# Reading the interface between a minibinder and RsfS

An isoleucine on a loop of the ribosomal silencing factor RsfS, here from PVC group bacteria, lies against two helices of a 92-residue minibinder. What does the surface around it ask of a partner?

The target: MEKTDLEIIAELTAFLDDRKAENIVVLDLREHANIADYFVIATGANKPHLKALYDGLQKLFKNAGFKGFHKEGVPDSGWMIMDYQGIMVHIFEQELREFYDLEKLWKDAPRMALGGVE

The starting binder: MSEREKRRYFIRELRNVSNKLAELFDKERAAGRKPSKYILGAFFEALRNRLRKLGYSEEDVRAAKELLDKLFEAKDLEEARRAIREFEEKQR

Computed backbone of the complex, before any changes:
């Protein structure tokens, strides 16, 4: 049985929140002809925490039967990306999140109030 | 989608993604960093998957890759934006 994008996003944000990721933001990109339908952006406290989130998300996808996800980056880089069918998850260390500031680059995309509101 | 609509979408999508990627690479260069190969890989992989899902040819995917590589290798934002304009002209 296929889950909707919103159901998948709810599971992702709940997992990230349960595992103490911070400042969880969801951007709705559907109206902007972009590389994804949604960004899910969150902060991890340090590189070991990024690895734990990364490993946990991989298990979440496998256990839930979400097939065909793709990943880029590594925990040691301070930025990890996982893309599942147009839902692109970005996990950053705080300094890199502030530096790259994807939220400003895509400031015209509506935010969904699922984890953090700015 | 008609061929003309597919061509307009391709140009628009690549322009949007490329401008954002060019800005990220320029920000890295301004901070004294080398452009990130991981950013390049992530954006291309997402773009490739979207293009394939929408039925674009492997020639189109290859053209997209070539553009993104030029952005990665560009020395500054002006060179990157020139590469984007040249890409757009070729695709019309």
């Amino acid at each position: 049985m296929e889950k909707t994008d919103l159901e998948i996003i709810a599971e992702l944000t709940a997992f990230l929140d349960d595992r103490k990721a911070e400042n969880i933001v969801v951007l709705d990109l559907r109206e902007h002809a972009n590389i994804a339908d949604y960004f899910v952006i969150a902060t991890g406290a340090n590189k070991p925490h990024l690895k734990a989130l990364y490993d946990g998300l991989q298990k979440l996808f496998k256990n839930a039967g979400f097939k065909g996800f793709h990943k880029e980056g590594v925990p040691d880089s301070g930025w990890m990306i996982m893309d599942y069918q147009g839902i692109m998850v970005h996990i950053f260390e705080q300094e890199l999140r502030e530096f790259y500031d994807l939220e400003k680059l895509w400031k015209d995309a509506p935010r969904m109030a699922l984890g953090g509101v700015e | 989608m008609s061929e003309r609509e597919k061509r307009r979408y391709f140009i628009r999508e690549l322009r949007n993604v490329s401008n954002k990627l060019a800005e990220l690479f320029d920000k890295e260069r301004a901070a004294g960093r080398k452009p990130s190969k991981y950013i390049l890989g992530a954006f291309f992989e997402a773009l490739r998957n979207r293009l394939r899902k929408l039925g674009y040819s492997e020639e189109d995917v290859r053209a997209a890759k070539e553009l993104l590589d030029k952005l990665f290798e560009a020395k500054d934002l002006e060179e990157a934006r020139r590469a984007i304009r040249e890409f757009e002209e070729k695709q019309r």

All structures and binding effects here are computed, and only experiments could confirm them. Each round mutates the template, meaning the best design so far. Mutated residues belong to the binder, and the partners they touch belong to the target.

## The hydrophobic patch and the I35 loop

Binder L24, in helix 1, rests against target L102 and L105. How would L24->I change the predicted interaction? It likely wouldn't, so the template stays. The binder adopts a different pose with I24 against F99 and Y100, perhaps trading one hydrophobic contact for another.

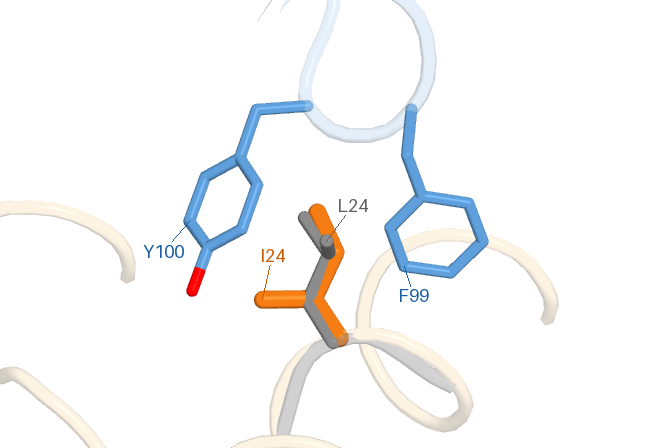
L24->I near target F99 and Y100, with the old binder laid onto the new pose (old side chain gray, new orange, target blue). Only one of the repeated predictions is pictured each time, with dashes for its possible hydrogen bonds; the discussion ignores those that don't recur across predictions.

Binder R50, in helix 2, forms a salt bridge with D37 and hydrogen-bonds to the N34 backbone. Does R50->V with L24->F retain, exceed or fall short of the template's predicted binding? It falls far short. No reliable pose emerges; lost polar bonds or a crowded ring could be responsible.

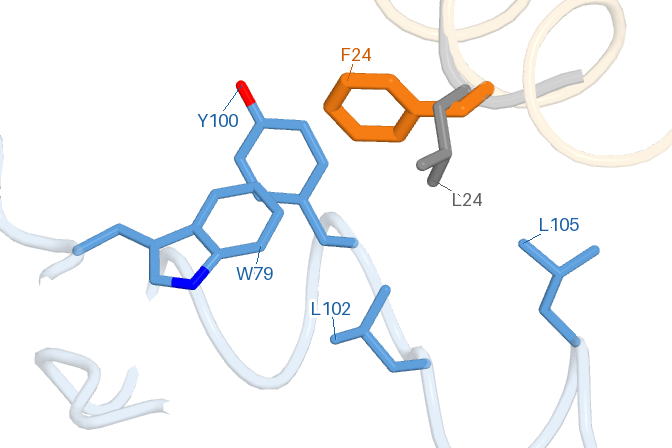
L24->F laid onto the earlier pose, near target W79, Y100, L102 and L105.

Binder E23 leans on L105. Does E23->M with R50->Y weaken or strengthen the modelled association? It weakens it greatly. Again the binder cannot be placed with confidence, so contacts offer no explanation.

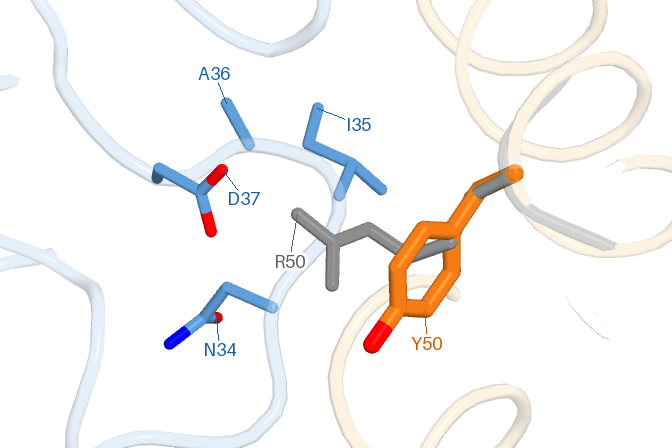
R50->Y laid onto the earlier pose, beside target N34 through D37.

Binder R33 touches F99, F43 meets I35 and W106, and L47 grazes I35. Is predicted binding up, down or flat after R33->L, F43->L and L47->I? Flat, and none is kept. L33 still reaches F99, L43 keeps only I35, and I47 settles against I35, possibly offsetting packing lost elsewhere.

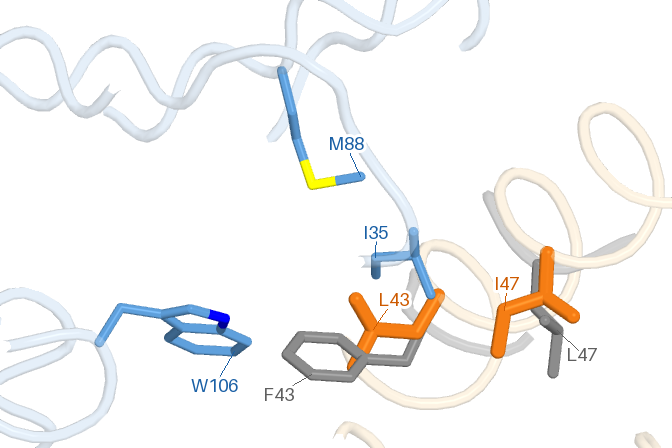
F43->L and L47->I with target I35, M88 and W106.

## Helix 2 and the target's strands

The small binder residue A46 touches I35. How would A46->F change the computed interaction? Probably not at all, and alanine stays. The ring adds A36, D83 and M88 while binder A42 loses I81, suggesting room for bulk but little reward.

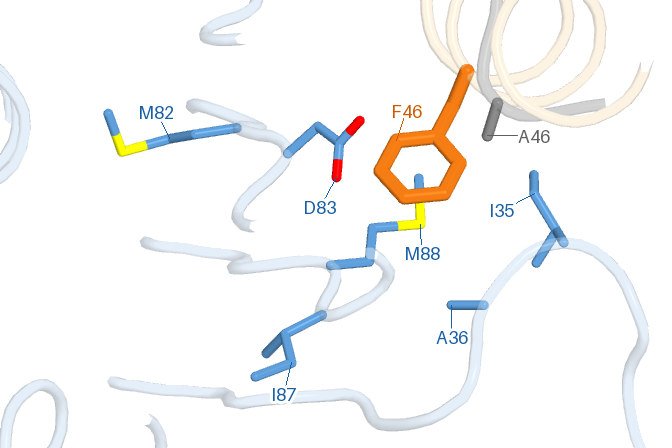
A46->F among target I35, A36, D83 and M88.

Binder K27 hydrogen-bonds to the backbone of F99 and Y100, G41 brushes E72, and A42 sits on E72 and I81. With K27->M, G41->A and A42->Y, does predicted binding match, exceed or trail the template's? It trails by far. In a different pose, Y42 lies among I35, L102 and W106 and bonds to H90, while M27 lacks the backbone bonds. The new contacts apparently cannot replace the old arrangement.

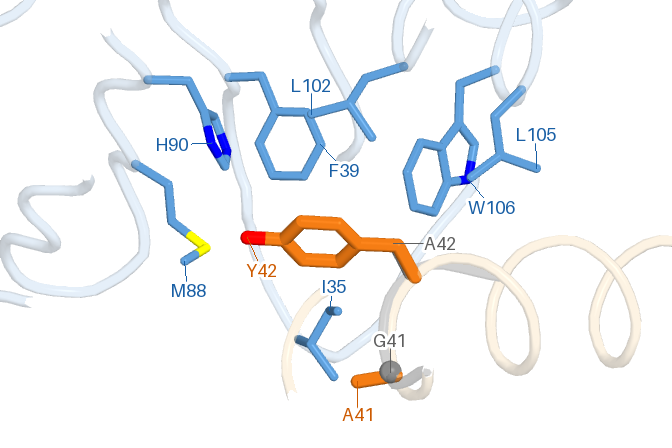
A42->Y and G41->A near target I35, H90 and W106, with the old binder laid onto the new pose.

Binder E28 hydrogen-bonds to Y100. Does E28->R, joined by A42->K and A46->I, weaken or strengthen the predicted association? It weakens it. R28 keeps a bond to Y100, K42 touches I81, and I46 adds D83 and M88, but other binder residues lose contacts with F99, Y100 and W106. Larger side chains may be propping helix 2 away.

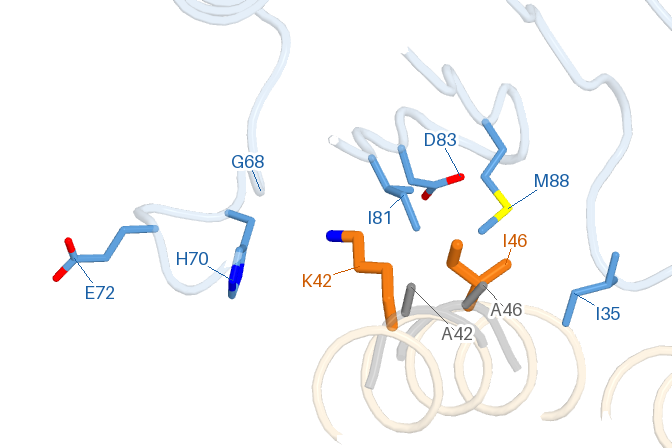
A42->K and A46->I with target I35, I81, D83 and M88.

Return to binder E23 on L105, G41 near E72 and R50 on D37. Does computed binding go up, go down or stay flat with E23->V, G41->N and R50->S? Down. The pose shifts, N41 meets I35, and V23 only skims F99. S50 has no lasting partner, probably being too short to reach the loop.

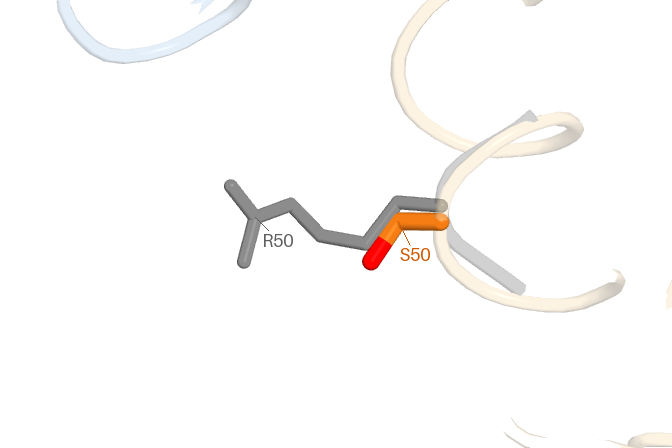
R50->S, with the old binder laid onto the new pose and no target residue close enough to draw.

Binder E45 lies against H70, while N49 has no regular partner. What would E45->S with N49->E do to the predicted interaction? It would weaken it sharply. Without a dependable pose, the cause remains open.

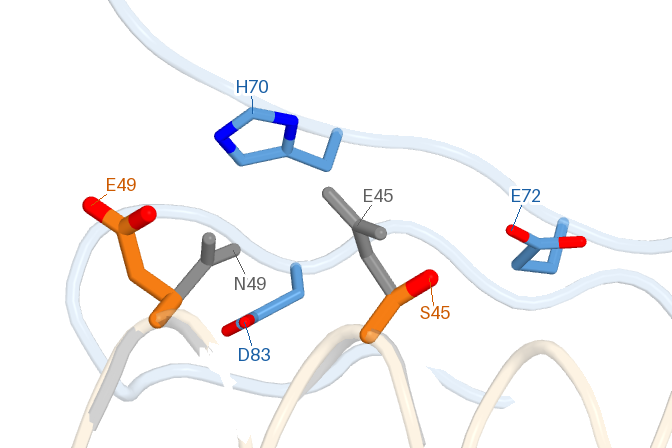
E45->S and N49->E laid onto the earlier pose, near target H70, E72 and D83.

Take binder E45 on H70 again, and L24 on its two leucines. Does L24->Q with E45->R retain, exceed or fall short of the template's modelled binding? It falls short. R45 gains a salt bridge with E72, but Q24 leaves the leucines for Y100. A polar amide plausibly suits this greasy patch poorly.

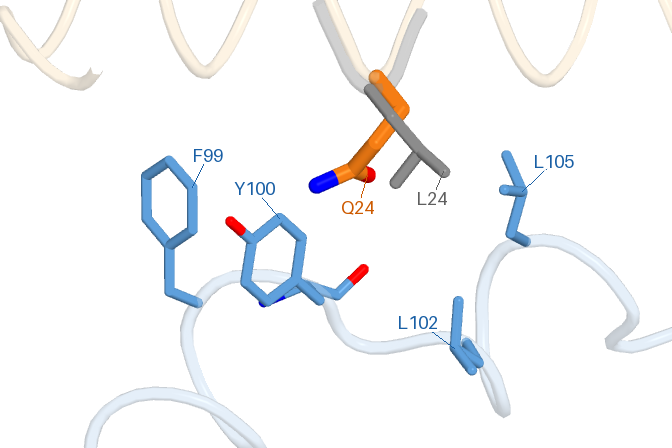
L24->Q with target F99, Y100, L102 and L105.

## Between the I35 loop and the tryptophans

Binder I39 touches W79 and Y100, while R50 holds N34 and D37. Do I39->T and R50->Q weaken or strengthen the computed association? They strengthen it, and both enter the template. T39 keeps only W79, but Q50 lies along I35 and A36 and hydrogen-bonds to D37. Binder F43 exchanges W106 for W79 and H90. Glutamine may fit the loop more closely, though neither mutation is tested alone.

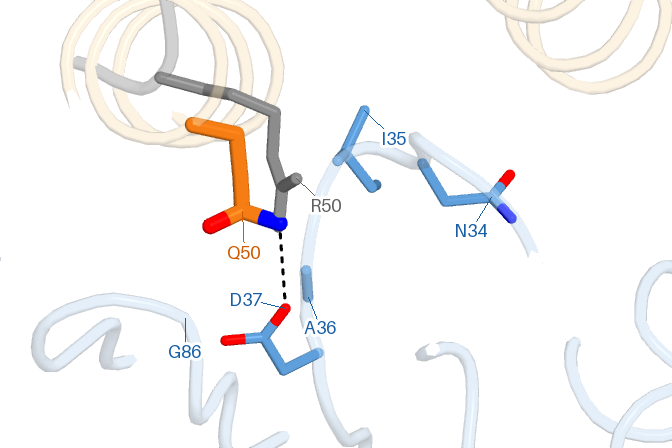
R50->Q beside target N34, I35, A36 and D37.

Binder V17 now touches N34 and I35, and F43 nestles among I35, W79, M88 and H90. Up, down or flat: predicted binding after V17->L and F43->Q? Far down. No convincing pose remains. An amide in the ring's largely hydrophobic pocket is a plausible cause, as is crowding by L17.

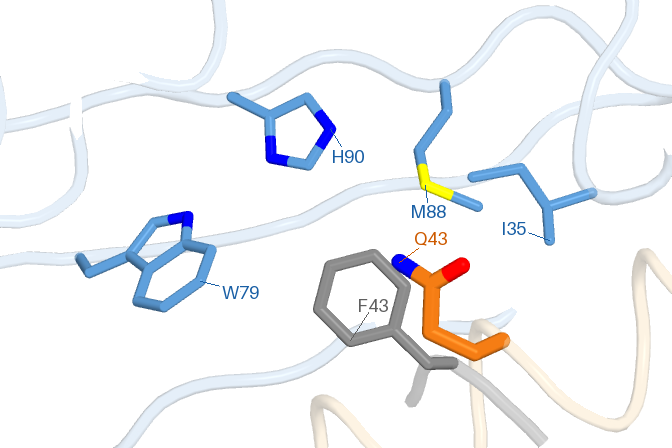
F43->Q with target I35, W79, M88 and H90.

Binder K20 lies across L105 and W106 and hydrogen-bonds to the L105 backbone. How would K20->V alter the modelled interaction? It would weaken it greatly. Valine keeps only W106, so losing touch with L105 may be the cost.

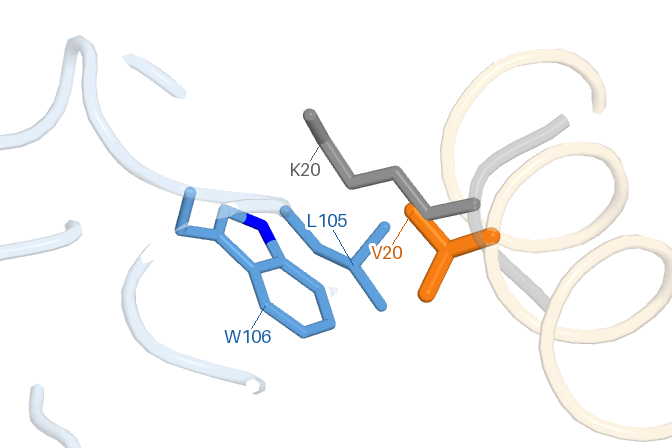
K20->V beside target L105 and W106.

Binder E13 now only grazes H32, A33 and N34, K20 still holds L105 and W106, and T39 touches W79. Do E13->L, K20->P and T39->I together match, exceed or trail the template's predicted binding? They exceed it, and all are carried forward. L13 rests on A33 and N34, I39 regains Y100, and binder N16 bonds to the A33 backbone. Proline, like valine, lacks lysine's hydrogen bond, yet here it touches both L105 and W106. Better hydrophobic packing may explain the gain, but the credit cannot be divided.

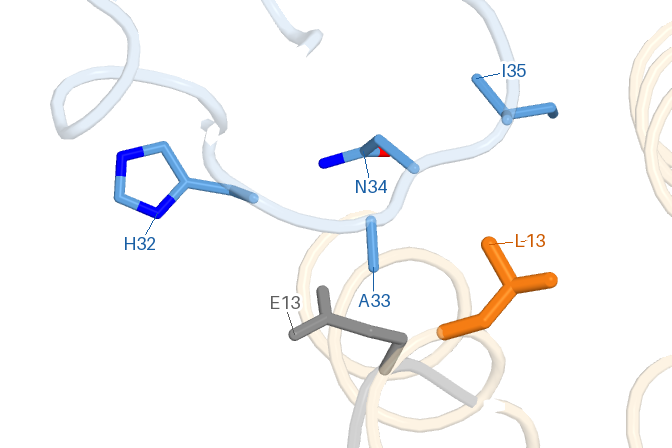
E13->L beside target H32, A33, N34 and I35.

In this template, binder L24 touches W79, Y100 and L105. Does L24->I weaken or strengthen the predicted association this time? It strengthens it and joins the template. Isoleucine keeps those partners and adds L102 and W106. The same mutation made little difference earlier, so its value seems to depend on how its neighbours seat the helix.

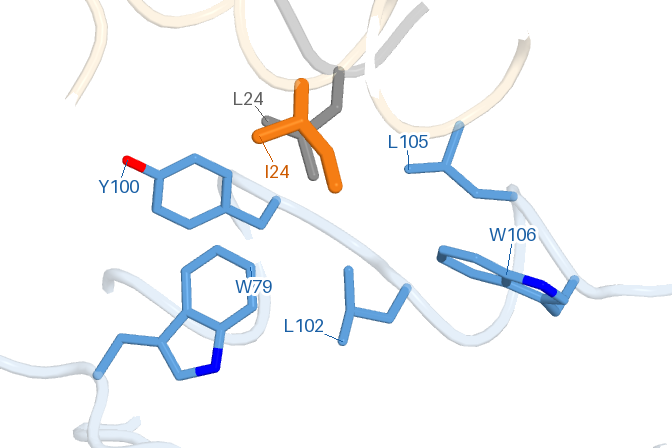
L24->I among target W79, Y100, L102, L105 and W106.

## Along the face of helix 2

Binder E23 touches L105, A42 meets F69 and I81, and E45 rests on F69. Is computed binding up, down or flat after E23->K, A42->P and E45->D? Down. K23 keeps L105 and P42 touches E72 and I81, but D45 has no stable contact and binder Y38 loses I81. Proline may distort this helix, and aspartate may be too short.

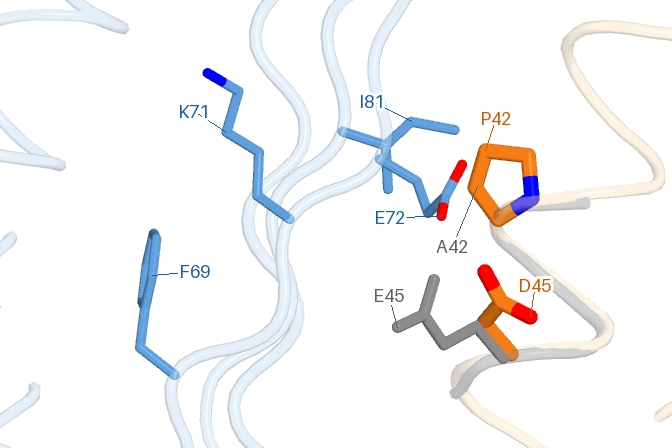
A42->P and E45->D with target F69, K71, E72 and I81.

Binder N16 bonds to the backbone of H32 and A33. Y38 lies on K71, P75 and I81 and bonds to the I81 backbone, while F43's pocket now includes I81 and W106. How would N16->S, Y38->R and F43->L change the predicted interaction? They would weaken it severely. S16 keeps only A33, R38 touches V74, and L43 retains just I35 and I81. Since an earlier combination tolerated L43, the losses may be cumulative.

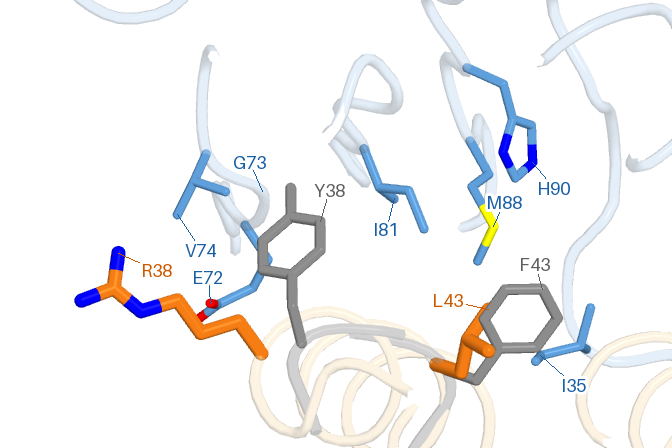
F43->L and Y38->R with target I35, V74, I81, M88 and H90.

Binder Q50 bonds to D37 and the N34 backbone while touching I35 and A36. Does Q50->N retain, exceed or fall short of the template's expected binding? It roughly retains it, and glutamine stays. The shorter amide keeps N34 and I35, suggesting that the D37 bond is dispensable here.

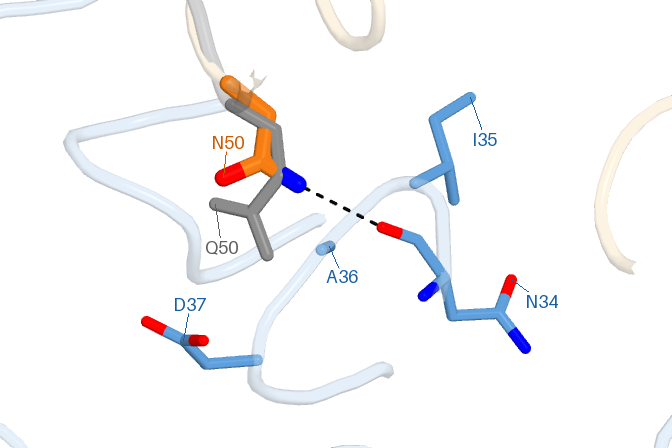
Q50->N beside target N34, I35, A36 and D37.

## The whole interface

The best design carries E13->L, K20->P, L24->I and R50->Q, and its predicted binding is far better than that of the start.

Its sequence: MSEREKRRYFIRLLRNVSNPLAEIFDKERAAGRKPSKYILGAFFEALRNQLRKLGYSEEDVRAAKELLDKLFEAKDLEEARRAIREFEEKQR

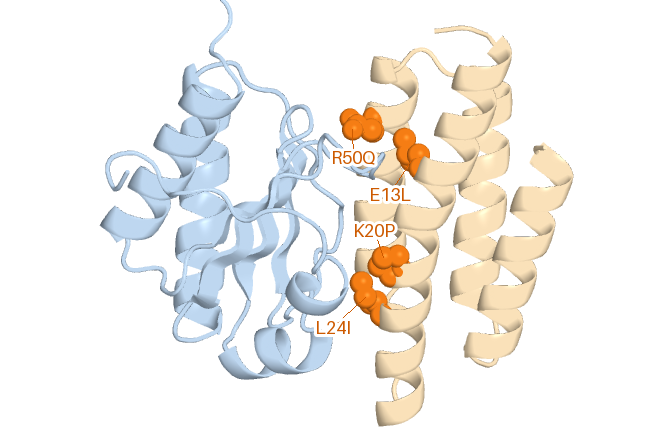
The final complex, with the target pale blue, the binder pale orange and side chains that differ from the start as orange spheres.

So what does this target want? On binder helix 1, the predictions favor hydrophobic side chains: L13 and V17 against the target's I35 loop, P20 against W106, and I24 between the tryptophans and leucines. Of the retained mutations, only L24->I shows a benefit in isolation. Binder N16, K27 and E28 add hydrogen bonds around this packing.

On binder helix 2, they favor aromatic Y38 and F43 and aliphatic I39 over the target's strands, a small A42, and an amide at position 50 that reaches the loop. Position 46 can accept more bulk.

The predictions argue against valine at binder position 20. Less certainly, because these mutations come in combinations, they also discourage glutamine at 24 or 43, large residues or proline at 42, replacing E23 or E45, and valine, tyrosine or serine at 50.